Researcher: A helix methionine, touched by several nanobody side chains at once, marks this site on FeoA, an iron transport protein from Endozoicomonas.

The target sequence is: MTVTLGDLQTGEKAQVSAFKKAGSAYRRKLLAMGLTPGTCFTVCRVAPLGDPIQLQVRGFQLSLRRHEAAAVEVTRL

The starting nanobody is: QLQLVESGGGLVQAGGSMRLSCAASRNASYLRTGWHRQAPGKQRELVAKILFGIEGYADSVKGRFTISRDNTKNTVYLQMNSLKVEDTAVYYCAAGPTDTRWDYWGQGTQVTVSS

In silico complex, binder last:
């Protein structure tokens, strides 16, 4: 049930559903950069060690560290 | 009140490079900072943004433009490489608290790319 952005593979599409409590330190910057609940995105690339993770979000490409991605709960689309 | 001052614009030939600077009057590292541009007859568009190490780029500039921050100088940079004529615009530095809100704006710097 609890799938995070960090669990996704290249090419997957998903929608942000919530932020984990354990990741609250990252919540503000993730929201400010456009990862708000309801936002859809595509994983463009996952680097060989799983970090960084590149996303396509509404015309922008964002890069996240693995620990930031692990704080974002998502629904696979 | 936070003030933003852009510099570094000018005339450059296509294929060339240019770096813009956005100096903040005080520490603004807690605010999302971004570069917008407005070409004649077009709507202003965000091309790059940065907050706490997260960078975002519009599709039209990814791979060519790099945004960075130097916290010791309270300055955000936009390195523009492989410039195209269609990059010609007034470039504005802006800062704001949310993805859709930009509360502080510079006055802009002209970038002209000639063929």
């Amino acid at each position: 049930m609890t799938v995070t952005l960090g669990d996704l593979q290249t090419g997957e599409k998903a929608q942000v559903s919530a932020f984990k409590k354990a990741g609250s330190a990252y919540r503000r910057k993730l929201l400010a950069m456009g990862l708000t609940p309801g936002t859809c995105f595509t994983v463009c690339r996952v680097a060989p060690l799983g970090d960084p993770i590149q996303l396509q979000v509404r015309g922008f490409q964002l890069s996240l560290r693995r620990h930031e991605a692990a704080a974002v709960e998502v629904t696979r689309l | 009140q936070l003030q933003l001052v852009e510099s570094g614009g000018g005339l450059v030939q296509a294929g060339g490079s240019m770096r813009l600077s956005c100096a903040a009057s005080r520490n603004a590292s807690y605010l999302r900072t971004g570069w917008h541009r407005q070409a004649p007859g077009k709507q202003r568009e965000l091309v790059a943004k940065i907050l706490f190490g997260i960078e975002g780029y519009a599709d039209s500039v990814k791979g060519r433009f790099t945004i960075s921050r130097d916290n010791t100088k309270n300055t955000v940079y936009l390195q523009m490489n492989s410039l195209k004529v269609e990059d010609t615009a007034v470039y504005y530095c802006a800062a704001g608290p949310t993805d859709t809100r930009w509360d502080y704006w510079g006055q802009g710097t002209q970038v002209t790319v000639s063929s």

How do they meet?

Modeller: The structures and binding changes here all come from computation, with nothing measured at the bench. Numbering runs sequentially along each chain, without an antibody scheme. Binder Arg32, Lys49, Leu51 and Ile54 surround that methionine, target Met33. CDR2 also runs beside the target strand from Phe60 to Leu64, while CDR3 reaches the end of the helix.

Researcher: The first step combines Gly53Ser and Glu55Thr in CDR2. The glycine has no stable partner, and the glutamate only grazes target Met33 and Gln61 to Ser63. What happens?

Modeller: The pair is predicted to improve binding and becomes the parent sequence. Binder Ser53 hydrogen-bonds to target Glu68, and Thr55 pairs its backbone with target Ser63, though binder Phe52 loses a backbone bond to target Lys29. Threonine's preference for strands may contribute, but neither mutation is isolated.

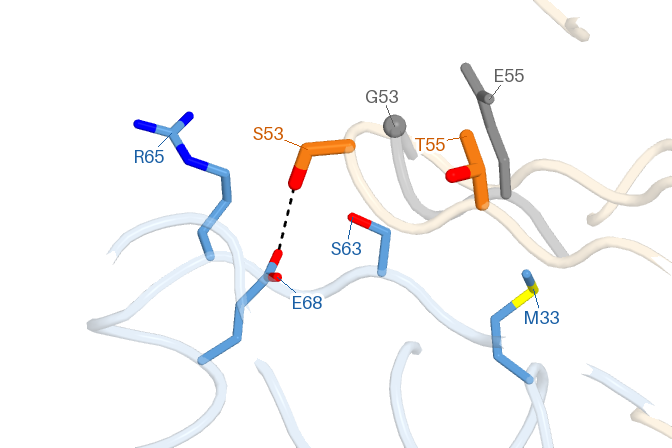
Gly53Ser and Glu55Thr, with old side chains gray, new ones orange, and target Met33, Ser63, Arg65 and Glu68 blue. Throughout, dashed lines are the polar contacts of just the one model drawn; some don't hold up in repeat predictions, and the text doesn't count them.

Researcher: What about Ile54Asn? The isoleucine nestles among target Lys29, Leu30, Met33, Leu64 and Glu68.

Modeller: It underperforms in silico, so the parent sequence stays. No reliable pose emerges, but a polar amide probably suits this largely hydrophobic pocket between helix and strand poorly.

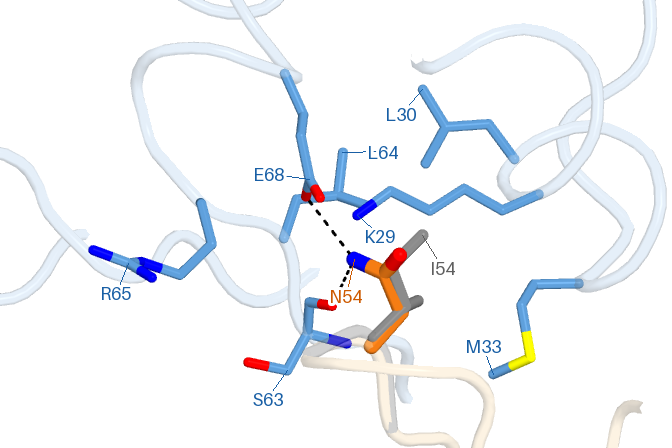
Ile54Asn among target Lys29, Leu30, Met33 and Leu64.

Researcher: And Ile54His with Thr55Tyr, changing both that pocket residue and the backbone partner of target Ser63?

Modeller: Together they are expected to hurt badly. The binder cannot be placed with confidence, so crowding by the two rings is only a possible explanation.

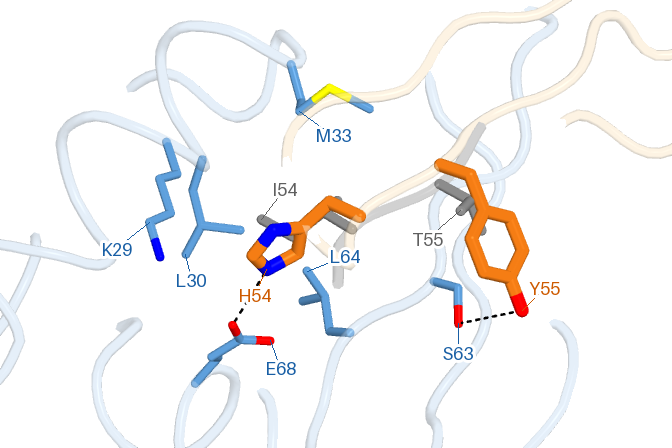
Ile54His and Thr55Tyr near target Met33, Ser63 and Leu64.

Researcher: Next come Arg32Tyr, Gly56Ala and Tyr57Asn. The arginine bonds to the backbone of target Ala32 and rests on Met33, the glycine skims Met33 and the target strand, and the tyrosine pairs backbones with target Gln61.

Modeller: This set is predicted to impair binding severely, and its pose is uncertain. Binder position 56 may lack room for a side chain, though any of the three could be responsible.

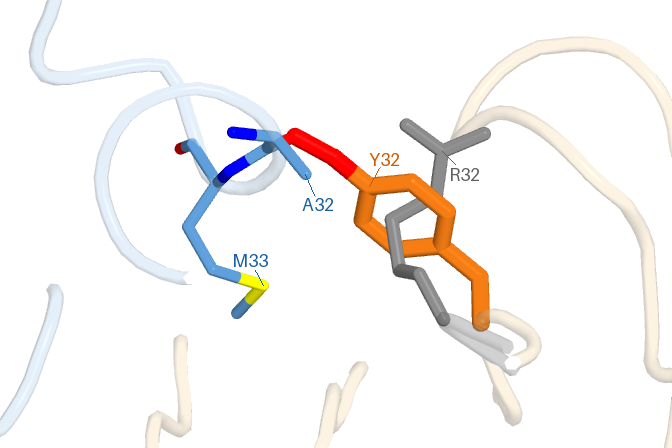
Arg32Tyr beside target Ala32 and Met33.

Researcher: What does Thr55Val do alone, at the backbone link to target Ser63?

Modeller: Predicted binding is essentially unchanged, and threonine stays. Valine keeps the link. Both side chains branch at the beta carbon, which favors strands, so shape seems to matter more than the hydroxyl.

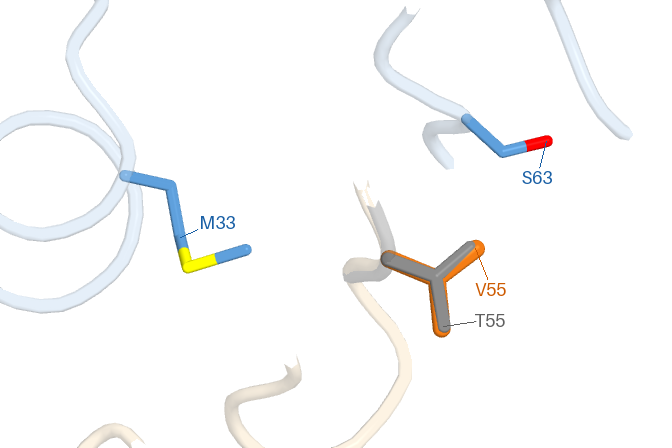
Thr55Val beside target Met33 and Ser63.

Researcher: In CDR3, Thr98Phe replaces a residue that just brushes target Ala32. Does it matter?

Modeller: The two designs are about level in silico. The ring also only brushes that alanine, suggesting it finds no surface to bury itself against. It is not retained.

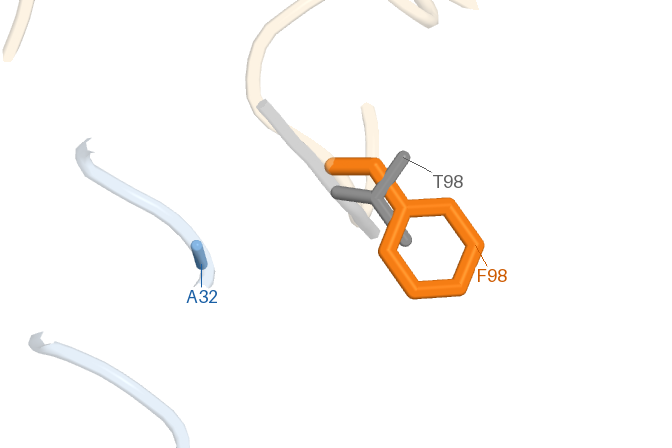
Thr98Phe near target Ala32.

Researcher: How about Thr55Arg with Gly56Phe? The threonine pairs with target Ser63, and the glycine lies lightly against target Met33 and Phe60 to Leu62.

Modeller: That variant underperforms heavily in silico and has no dependable pose. Two large side chains could keep CDR2 from approaching the target strand closely enough to pair.

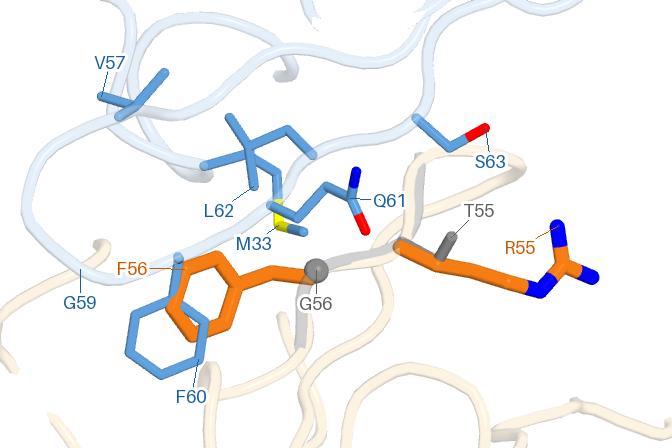
Thr55Arg and Gly56Phe laid onto the parent sequence's pose, near target Met33 and Phe60 to Ser63.

Researcher: Phe52Gly removes a ring that leans on target Lys29. What follows?

Modeller: It is predicted to improve binding greatly and is carried forward. The glycine hardly contacts that lysine, while binder Lys62 gains a hydrogen bond to target Gln61. These contacts don't readily explain so large a gain. Perhaps glycine's backbone freedom, or the missing bulk, lets CDR2 settle more comfortably.

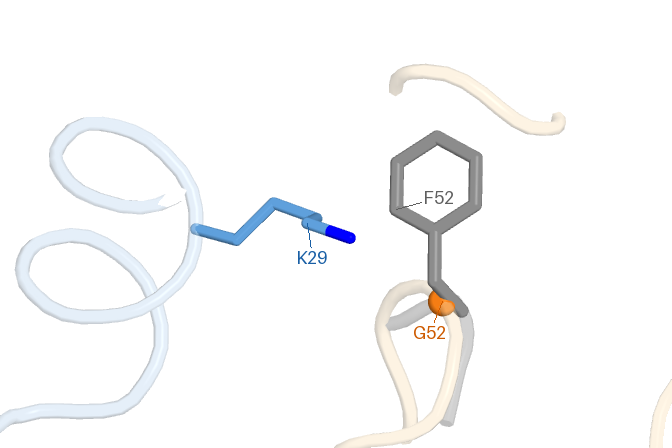
Phe52Gly beside target Lys29.

Researcher: Now take Arg32Ile, Ile54Phe and Asp99Phe. The arginine contacts target Ala32 and Met33, the isoleucine fills the pocket, and the aspartate pairs backbones with target Ala32 while touching Gly34.

Modeller: The combination is expected to hurt greatly. Binder Ile32 touches the methionine but lacks arginine's hydrogen bond, Phe54 meets the same pocket residues, and Phe99 keeps its backbone bond. Binder Ser53 loses contact with target Arg65, and the bond from binder Lys62 disappears. An oversized pocket residue might shift CDR2, but its effect is not separable.

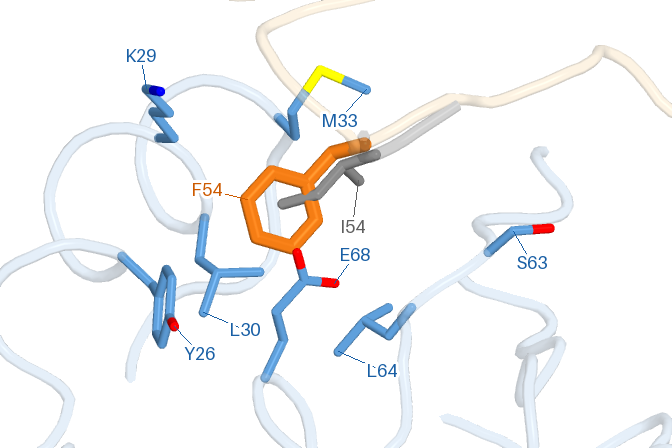
Ile54Phe among target Tyr26, Leu30, Met33 and Leu64.

Researcher: What of Ser53Lys, Thr55Trp and Ala58Tyr? On the target, the serine contacts Glu68 and Arg65, the threonine Ser63, and the alanine Phe60.

Modeller: They are predicted to impair binding sharply. The new rings add contacts with target Ser63 and Gly59, but binder Lys53 loses the bond to target Glu68 and puts a positive charge beside target Arg65. Repulsion plausibly contributes, as may bulk.

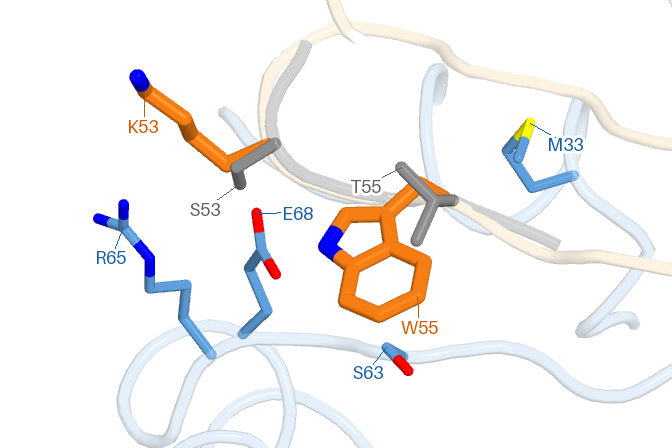
Ser53Lys and Thr55Trp near target Ser63, Arg65 and Glu68.

Researcher: Leu51Gln changes a side chain lying across target Lys29 and Met33. How does it fare?

Modeller: It underperforms by a wide margin in silico. Glutamine reaches the same residues, but the bonds from binder Tyr30 to target Arg28 and binder Lys62 to target Gln61 vanish. Methionine and the carbon stem of lysine offer a greasy surface that probably prefers leucine to an amide.

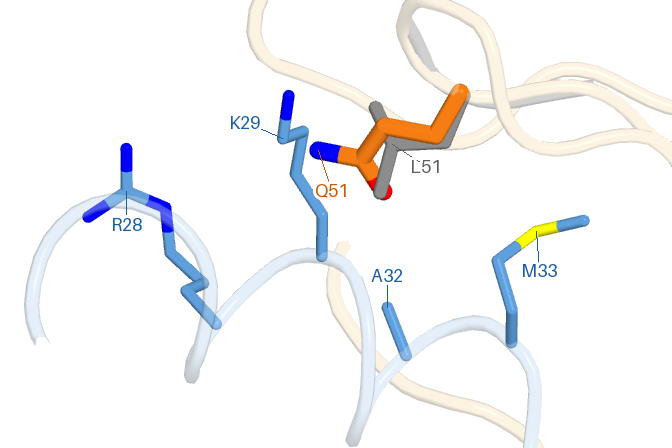
Leu51Gln against target Arg28, Lys29, Ala32 and Met33.

Researcher: Suppose Leu51Gln comes with Ile50Leu, at a neighbor that scarcely reaches target Met33?

Modeller: This too is expected to hurt severely. Both positions keep their contacts. The glutamine alone produces a loss of this kind, and binder Leu50 evidently fails to rescue it.

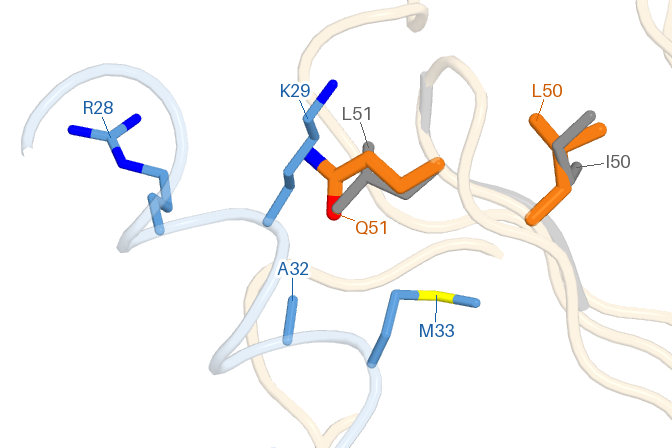
Ile50Leu and Leu51Gln near target Lys29 and Met33.

Researcher: Another step joins Arg32Val, Tyr57Asn and Pro97Glu. The arginine holds target Ala32 and Met33, the tyrosine pairs with target Gln61, and the proline grazes target Ala32.

Modeller: This outperforms the parent sequence in silico and replaces it. Binder Val32 sits against target Ala32 and Met33, Asn57 preserves the backbone pairing, and Glu97 only skims target Arg28 and Ala32. Binder Asp59, Thr98 and Asp99 gain contacts with target Gly59, Ala32 and Met33 respectively, though binder Lys62 loses its hydrogen bond. Compact valine may let CDR3 close in, but the credit belongs to the set.

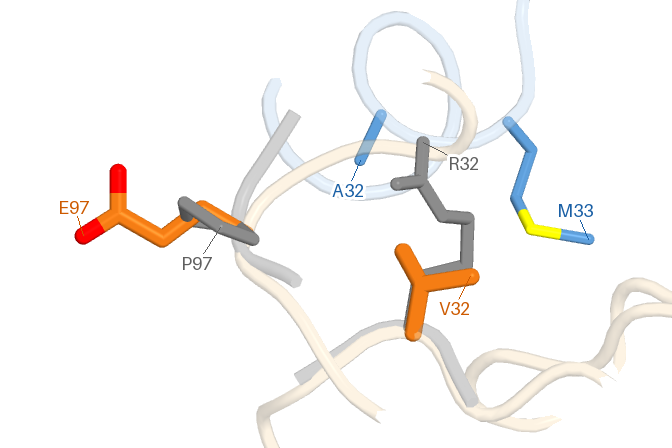
Arg32Val and Pro97Glu near target Ala32 and Met33.

Researcher: Then Lys49Ile, Thr55Leu and Ala58Phe? The lysine bonds to target Met33's backbone and lies against Met33 and Phe60. The other two meet target Ser63 and Phe60.

Modeller: These are predicted to impair binding substantially, despite a new salt bridge from binder Asp99 to target Arg58. Isoleucine keeps lysine's packing but cannot supply its hydrogen bond, and binder Asp59 loses packing against target Gly59. The missing bond is one likely cost.

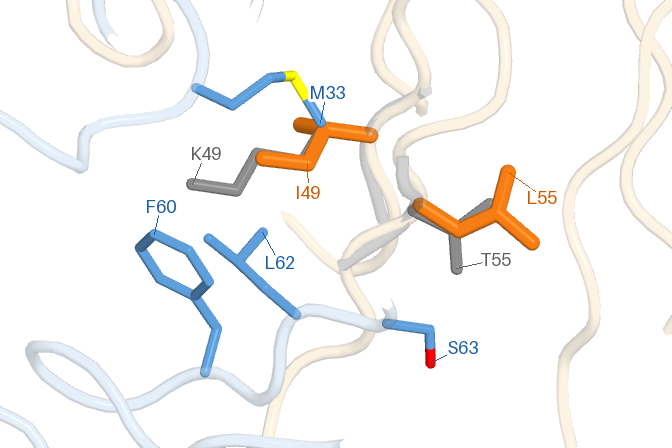
Lys49Ile and Thr55Leu near target Met33, Phe60 and Ser63.

Researcher: Consider Tyr30Gln with Ile54Val. The tyrosine has a backbone hydrogen bond to target Arg28, and the isoleucine occupies the pocket.

Modeller: Little change in binding is expected, and neither is adopted. The backbone bond survives. Valine retains only target Lys29 and Met33, while binder Ser53 gains a bond to that lysine, possibly offsetting the emptier pocket.

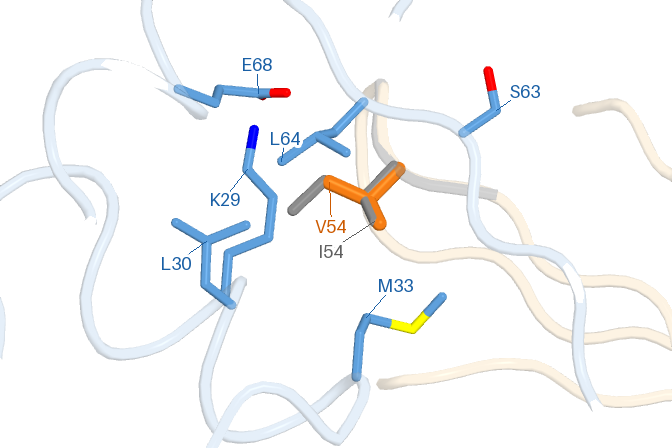
Ile54Val among target Lys29, Leu30, Met33 and Leu64.

Researcher: And Asp99Ala? The aspartate now pairs backbones with target Ala32 and touches Met33.

Modeller: It comes out about even in silico, so aspartate remains. Alanine gives up the methionine contact but keeps the backbone bond, which suggests the side chain contributes little.

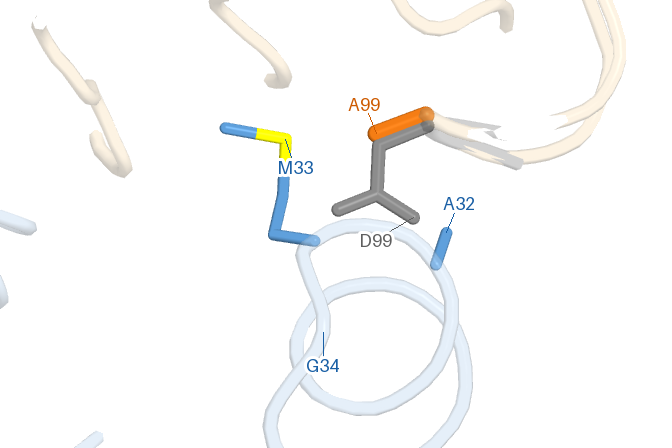
Asp99Ala beside target Ala32, Met33 and Gly34.

Researcher: What happens with Val32Tyr, Thr55His and Thr98Arg? The valine covers target Ala32 and Met33, and the threonines meet target Ser63 and Ala32 respectively.

Modeller: They are expected to hurt considerably. Histidine keeps the strand pairing, but tyrosine touches only the methionine and arginine finds no lasting partner. Binder Asp99 now rests against target Ala32, losing its backbone bond there and its Met33 contact. The added bulk may displace CDR3.

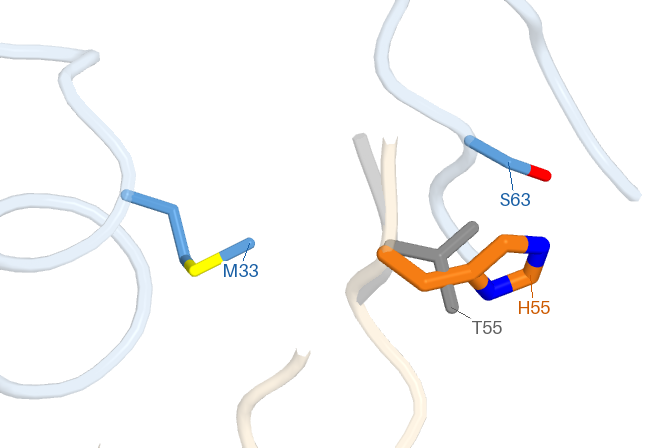
Thr55His beside target Met33 and Ser63.

Researcher: Lys49Trp and Ala58Gln change two neighbors of target Phe60, including the lysine bonded to target Met33. What is the result?

Modeller: In silico, the pair underperforms badly. Tryptophan extends to target Leu62 and glutamine still meets Phe60, but the hydrogen bond is gone. Extra packing apparently does not compensate, although the glutamine may share the blame.

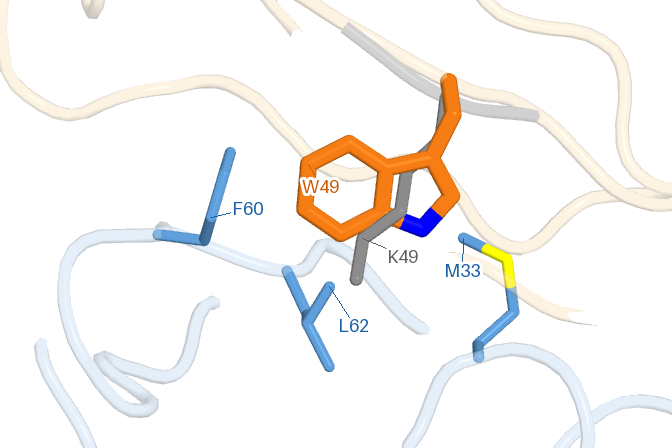
Lys49Trp among target Met33, Phe60 and Leu62.

Researcher: And Lys49Asn with Asp99Leu, altering that same lysine and the backbone partner of target Ala32?

Modeller: This is predicted to impair binding. Leucine keeps the aspartate's contacts, but asparagine loses both target Phe60 and the bond to Met33, probably because it is too short. Binder Thr98 also slips off target Ala32.

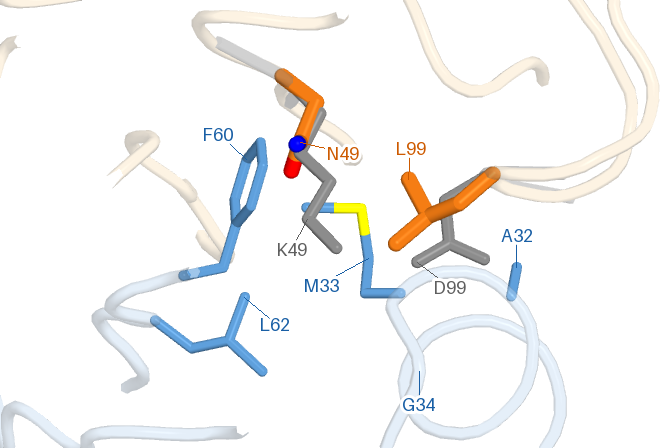
Lys49Asn and Asp99Leu near target Ala32, Met33 and Phe60.

Researcher: Which design ranks highest overall?

Modeller: The one carrying Arg32Val, Phe52Gly, Gly53Ser, Glu55Thr, Tyr57Asn and Pro97Glu, which far outperforms the starting nanobody in silico and has a confidently predicted interface.

Its sequence is: QLQLVESGGGLVQAGGSMRLSCAASRNASYLVTGWHRQAPGKQRELVAKILGSITGNADSVKGRFTISRDNTKNTVYLQMNSLKVEDTAVYYCAAGETDTRWDYWGQGTQVTVSS

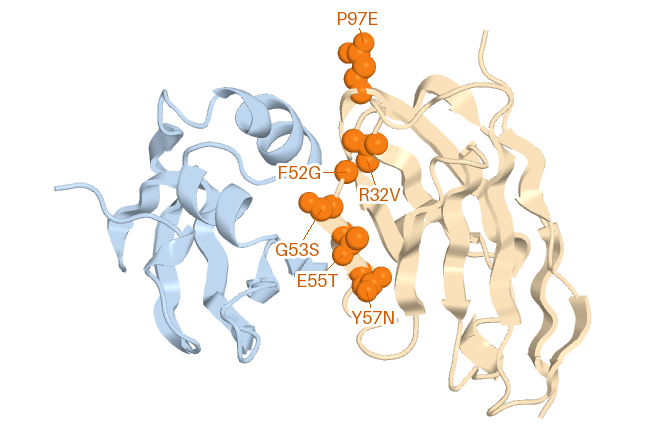
The whole final complex, with the target pale blue, the binder pale orange, and side chains that differ from the start as orange spheres.

Researcher: So what does this target want from a binder?

Modeller: The predictions favor modest aliphatic side chains around target Met33: binder Leu51, Ile54 and, less certainly, Val32. A polar amide at 51 or 54 is enough to weaken predicted binding, while valine at 54 appears tolerated. They also favor binder Lys49, which both touches target Phe60 and bonds to the Met33 backbone, though its replacements always come with other mutations.

Along CDR2, they favor glycine at 52, serine at 53 facing target Glu68, and a small beta-branched residue at 55. Binder positions 55, 57 and 59 make backbone bonds to target Ser63, Gln61 and Gly59, and binder Gly56 and Ala58 seem best left small. Binder positions 30 and 99 also use backbone bonds and look more permissive.

The things to avoid, on these predictions, are polar groups in the hydrophobic patch and, on evidence from combined mutations, positive charge beside target Arg65, rings at binder 32 or 54, and bulk at binder 55, 56 or 58.